# Fitting a minibinder to a four helix bundle protein

How do you hold on to a surface that is part grease and part polar? Our target, a four helix bundle protein, offers a site where hydrophobic side chains lie among hydroxyls, amides and charges, on helices and loops alike. A binder has to cover the former while compensating the latter for any water it displaces.

Our binder has 65 residues and three helices. Every structure and binding effect here is inferred by computation, and none is measured.

Here is the target: MSKELKARTKVFAHRCVKLALSLPNHTLGNHIKGQLIRCSTSTAANYRAACVAISTKSFVAKLSISIEEVDECEFWMQFAVDESLINLNMSEALIKESKELTAIFITSRKTVQKNMKNSE

And here is the starting design, our first lead: MTKQEAPIAFVILQAAIMAQGPGEDYKELLKEMAEQGEKALSSPNPQKALESLIEKFSEKYKALQ

Every mutation is in the binder, and each variant is made from the current lead and compared with it.

## 1. I8T and Y61L

Introducing I8T and Y61L is predicted to lower binding. Helix 1 trades a hydrophobic isoleucine for a smaller, polar threonine, while helix 3 loses an aromatic ring. Neither the start nor this variant can be placed reliably on the target, so we have no contacts to explain the loss.

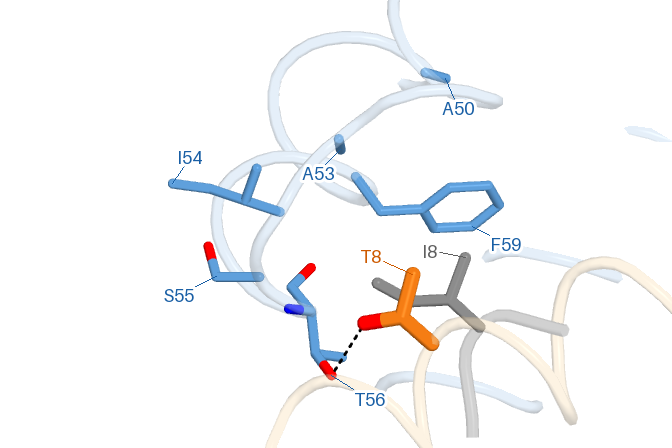
I8T near target A53, T56 and F59, with the old side chain gray, the new one orange and the target's residues blue. Dashes in these pictures mark polar contacts in a single prediction; the text follows the consensus of the predictions, so the two can differ.

## 2. I8T and Y26P

After I8T and Y26P, modelled binding is worse than that of the current lead. Proline lacks a backbone NH and might disturb helix 2, but the binding geometry is uncertain, and we cannot separate its effect from the threonine's.

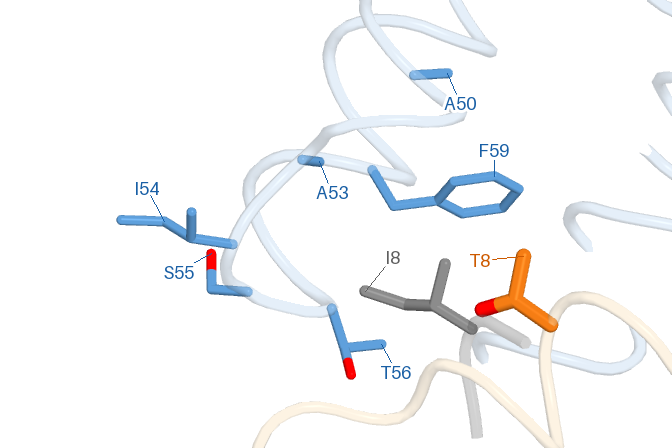
I8T, with target A50, I54 and F59.

## 3. E38L and L41P

Set E38L with L41P against the current lead, and the predicted advantage goes to the lead. Helix 2 loses a negative charge and takes in a proline. A distorted helix is plausible, though no dependable model of the complex confirms it.

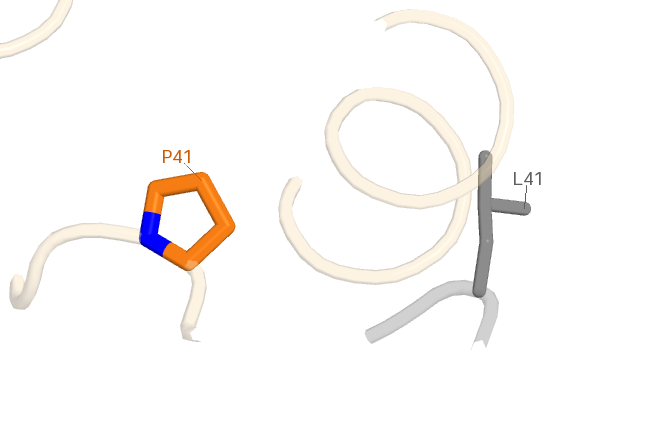
L41P, with the old binder laid onto the new pose and no target residue close enough to draw.

## 4. I8W and A16W

In the presence of I8W and A16W, computed binding appears diminished. Both put large indole rings on helix 1. That may be too much bulk, but with the interface unresolved, we cannot point to a clash.

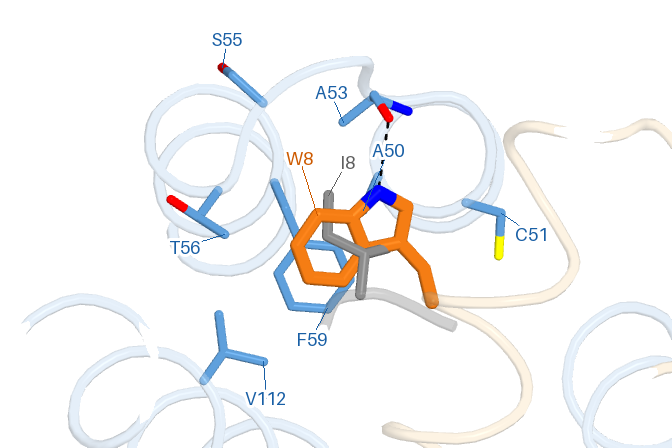
I8W among target C51, F59 and V112.

## 5. I12A

From what the model says, I12A likely diminishes binding. Here a single mutation trims a helix 1 side chain to a methyl group. Lost hydrophobic surface is a reasonable guess, made from chemistry alone because the contacts remain uncertain.

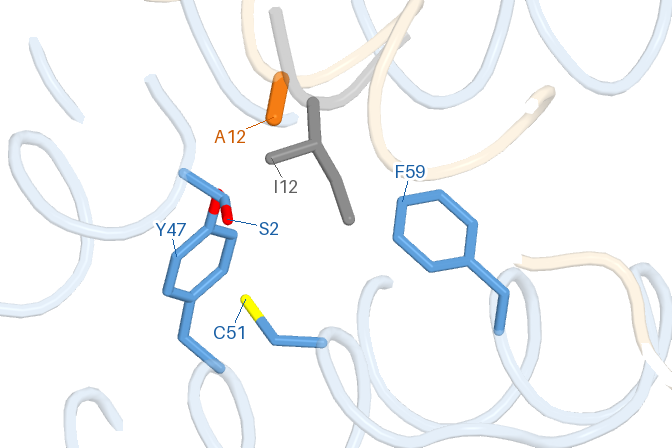
I12A, with target Y47, C51 and F59.

## 6. E38L

Introducing E38L alone is expected to lower binding. So this helix 2 mutation is unfavorable even without the proline of variant 3. The carboxylate may be useful, although neither design sits on the target definitely enough to show how.

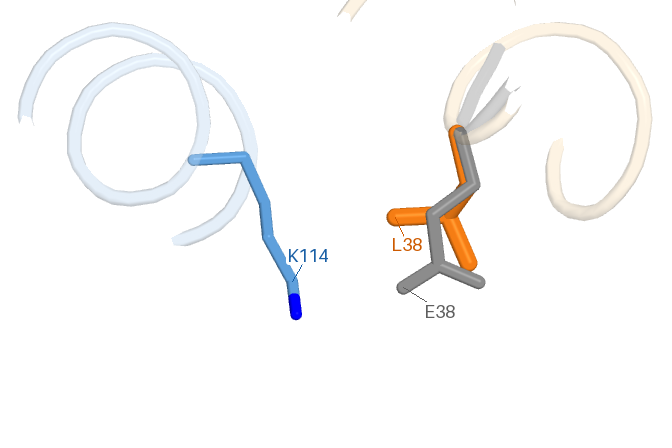
E38L and target K114, with the old binder overlaid on the new pose.

## 7. I8L and Q20T

With I8L and Q20T, predicted binding falls below that of the current lead. Both sit in helix 1: leucine keeps isoleucine's size but moves its branch, and threonine shortens a polar side chain. Without trustworthy contacts, either could be responsible.

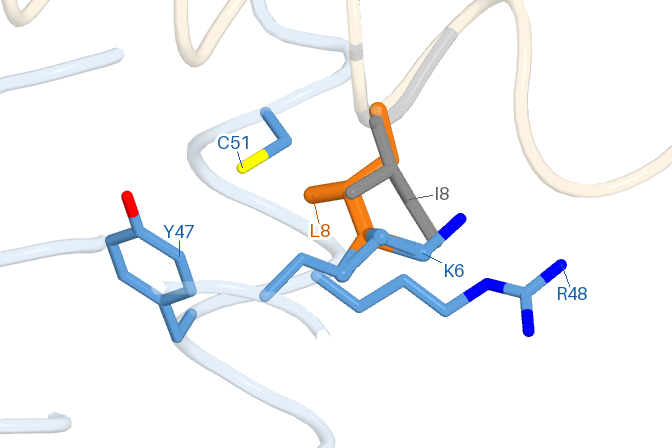
I8L near target K6, Y47, R48 and C51, with the old binder superimposed on the new pose.

## 8. Q4R and Q14N

Compare Q4R plus Q14N with the current lead, and the model favors the lead. One helix 1 glutamine becomes longer and positively charged, while the other keeps its amide on a shorter arm. The complex is too uncertain to say which matters.

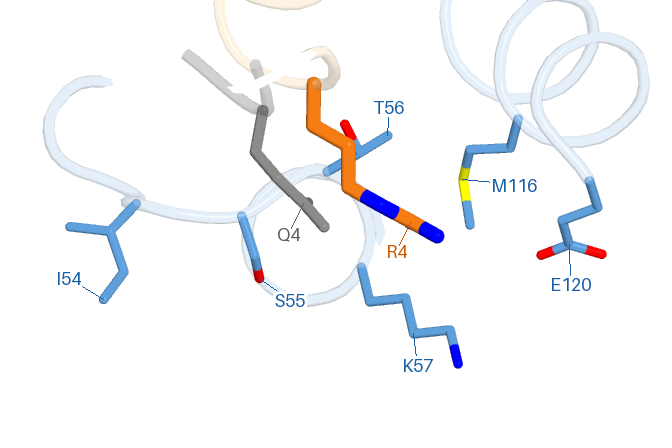
Q4R, with target S55, T56, K57 and E120.

## 9. Q14T and S58V

With Q14T and S58V present, modelled binding appears weaker. Helices 1 and 3 each receive a beta-branched residue, which helices generally accommodate less readily. That is one possible cost, but we have no reliable interface to inspect.

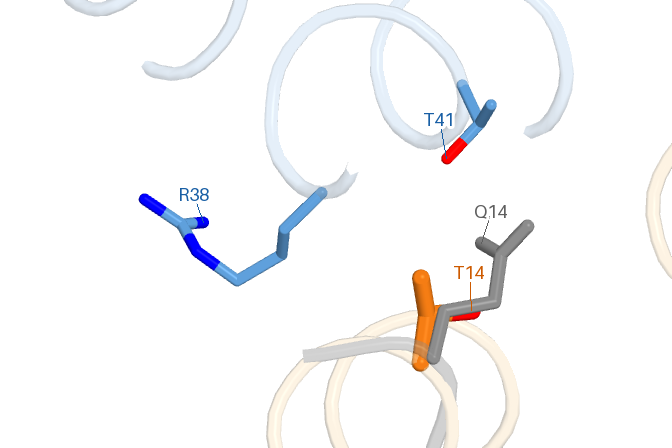
Q14T near target R38 and T41, with the old binder laid onto the new pose.

## 10. A15F

According to the model, A15F likely weakens binding. A methyl group on helix 1 grows into a benzyl group. Perhaps there is no room for the ring, though the binder's placement is too doubtful to tell.

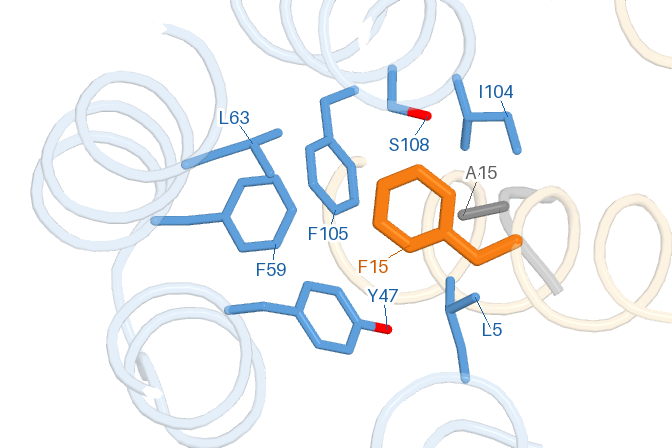
A15F among target L5, Y47, F59 and I104.

## 11. I8H

Introducing I8H is predicted to reduce binding. A polar imidazole replaces a branched hydrocarbon on helix 1, changing shape and polarity together. Again, no firm contacts account for the result.

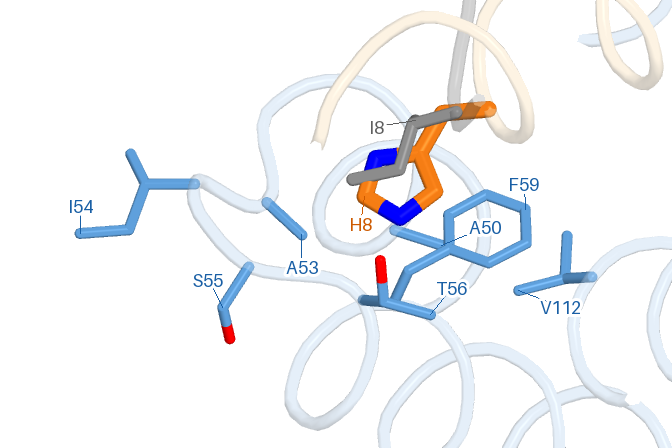
I8H, with target A53, T56, F59 and V112.

## 12. I8T

After I8T alone, computed binding is worse than that of the current lead, which is still the starting design. This isolates the mutation shared by variants 1 and 2. The geometry remains unsettled, but threonine and histidine both lose on their own, suggesting that position 8 prefers a nonpolar side chain.

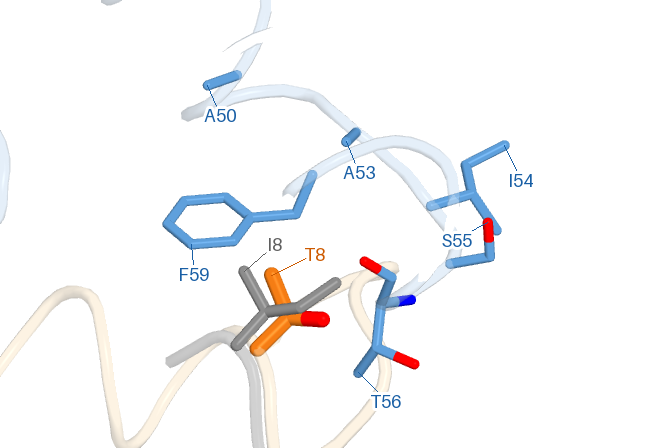
I8T beside target A53, S55, T56 and F59.

## 13. A16D

Put A16D against the current lead, and the predicted advantage goes to the variant, by a wide margin. We now have a defined interface to read. On helix 1, binder D16 rests against target S2 and E4 and makes a hydrogen bond to the backbone of target L5.

Why would an acid suit a spot beside a glutamate? Target L5 lies at the beginning of a helix, where backbone NH groups lack their usual partners. A carboxylate can accept a hydrogen bond there, which alanine's methyl cannot, and this plausibly fixes the binder in place. We carry A16D forward.

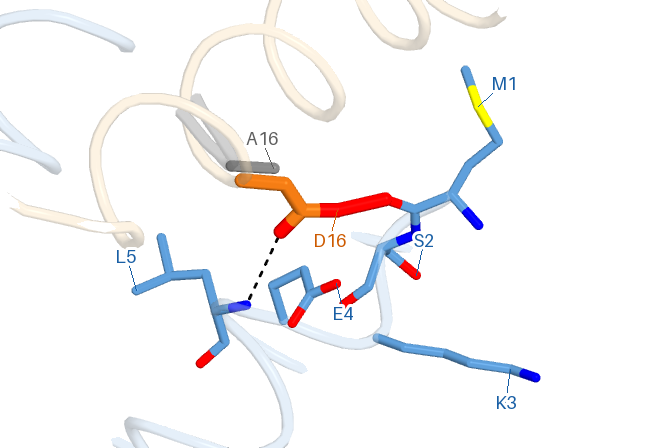
A16D, with target residues M1 through L5.

## 14. Q4R and D16E

In the presence of Q4R and D16E, predicted binding appears greatly diminished. Binder Q4 hydrogen bonds to the backbone of target C51 and A53, whereas R4 keeps only the C51 bond. Binder E16 still touches target E4 and bonds to the L5 backbone, but trades packing against target S2 for L5.

Elsewhere, binder A19 loses its contact with target L5, and binder Q65 its hydrogen bond to target E4. The longer side chains may displace helix 1, but we cannot divide the blame. The current lead stays.

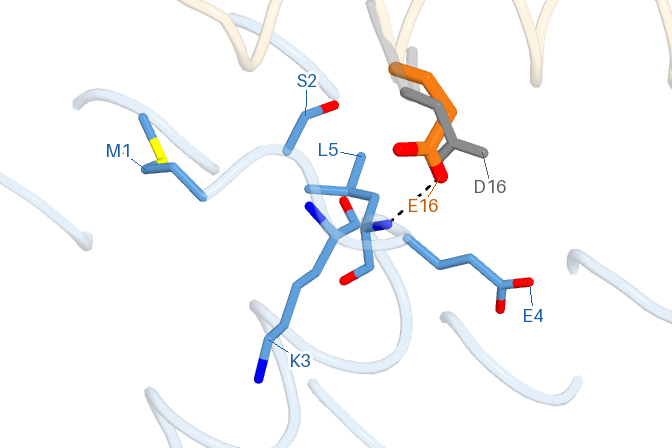
D16E beside target S2, E4 and L5.

## 15. P7F and L41Y

From what the model says, P7F with L41Y likely enhances binding. On helix 1, binder P7 touches only target N115, while F7 also reaches target T56, V112 and S119. On helix 2, binder L41 lies against target K114 and N115, and Y41 retains just N115.

The binder also shifts. Its Q4 gives up the backbone bonds to target C51 and A53, settles against target S55, and hydrogen bonds to both the backbone and side chain of target T56. Binder E5 leaves target S55. The phenyl ring's broader packing is an attractive explanation, but neither mutation is tested alone. Both join A16D in the current lead.

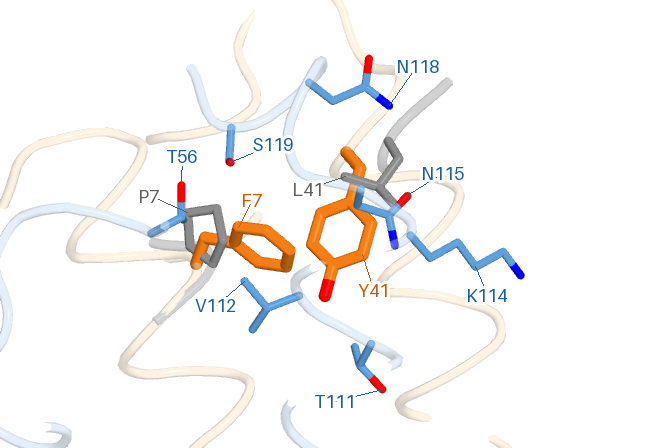
P7F and L41Y, with target T56, V112, K114, N115 and S119.

## 16. S42K

Introducing S42K is expected to leave binding about the same. On helix 2, binder S42 only grazes target N118, and K42 finds no lasting partner. This position probably lies at the rim, where lysine can remain in water. We keep the serine.

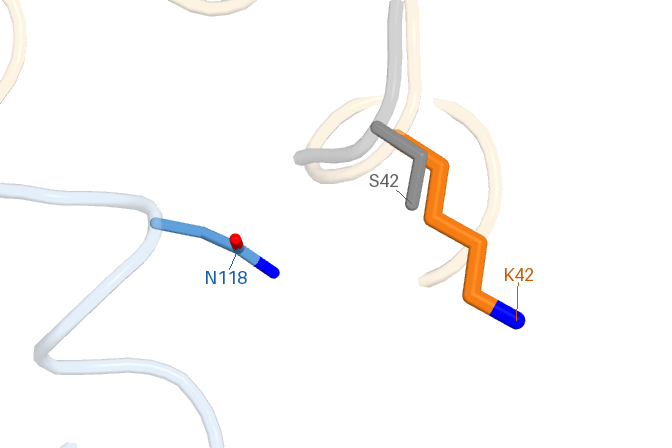
S42K and target N118.

## 17. Q4R and D16E

When Q4R and D16E are applied to the current lead, now carrying F7 and Y41, modelled binding is far worse. Binder Q4 fits against target S55, T56 and S119, with its hydrogen bonds to T56. R4 gives all that up for a contact with target E120, and binder I8 loses touch with target A53.

Binder E16 keeps the target E4 contact and the L5 backbone bond, and adds packing against L5. The contacts therefore cast more suspicion on arginine, but the mutations again come together. We adopt neither.

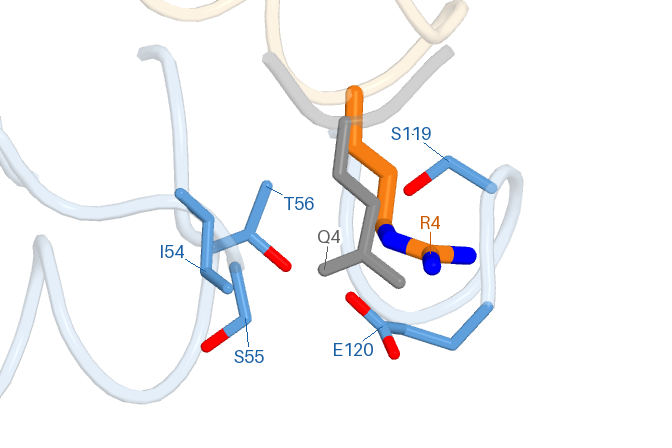
Q4R, with target S55, T56, S119 and E120.

## 18. E5I and A15G

Weigh E5I and A15G against the current lead, and the predicted advantage stays with the lead. On helix 1, binder position 5 touches target I54 with either side chain. Binder A15 lightly brushes target L5, Y47, I104 and S108, and glycine no longer reaches Y47.

Nearby, binder F7 trades target T56 for T111, and binder I12 loses target F59. Binder Q14 gains a hydrogen bond to target T111, and binder Y41 reaches target S119, apparently without making up the difference. Glycine may loosen the helix, though its effect is not isolated from E5I.

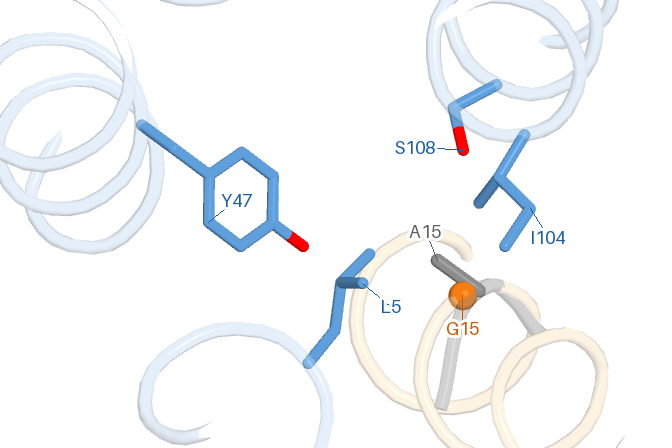
A15G among target L5, Y47, I104 and S108.

## The final design and what this target wants

The best design overall is variant 15, carrying P7F, A16D and L41Y. It is predicted to bind far better than the start, through a confidently modelled interface.

Here is its sequence: MTKQEAFIAFVILQADIMAQGPGEDYKELLKEMAEQGEKAYSSPNPQKALESLIEKFSEKYKALQ

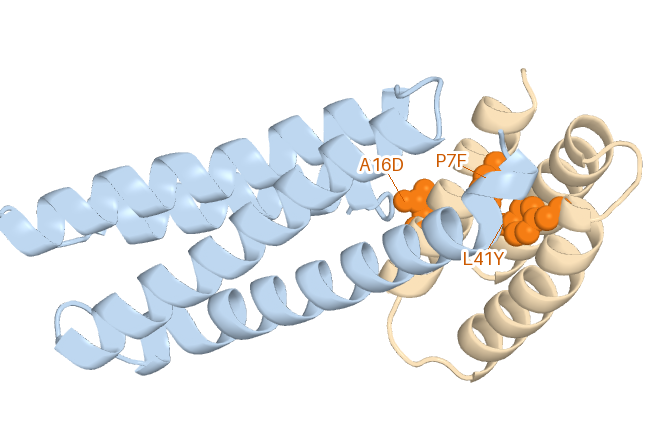
The whole final complex, with the target pale blue, the binder pale orange and the side chains that differ from the start as orange spheres.

The predictions favor a hydrophobic stripe along binder helix 1. F7 covers target T56, V112, N115 and S119. Binder I8, V11 and I12 gather around target F59, and binder M18 lies against target I104 and T107. Isoleucine is preferred at binder positions 8 and 12 among the residues tried, and alanine at 15.

They also favor polar anchors at both ends of that stripe. The clearest is aspartate at binder position 16, bonding to the backbone of target L5. Nearby, binder Q20 bonds to the backbone of target K3, and the backbone of binder A19 to target R8. At the other end, binder Q4 holds target T56, and binder K3 the backbone of target N118. Helix 2 adds an acid, E38, in a salt bridge with target K114, and sets Y41 against target N115. The aromatics at binder positions 7 and 41 are supported only as a pair.

What should we avoid in the binder? The predictions disfavor polar residues at 8, trimming 12, a large ring at 15 and replacing the acid at 38 with leucine. With less certainty, because those mutations come in pairs, they disfavor longer side chains at 4 and 16, glycine at 15 and proline in helix 2. What they favor is a well-formed helix with a closely fitted nonpolar face, held at each end by hydrogen bonds to the target's backbone.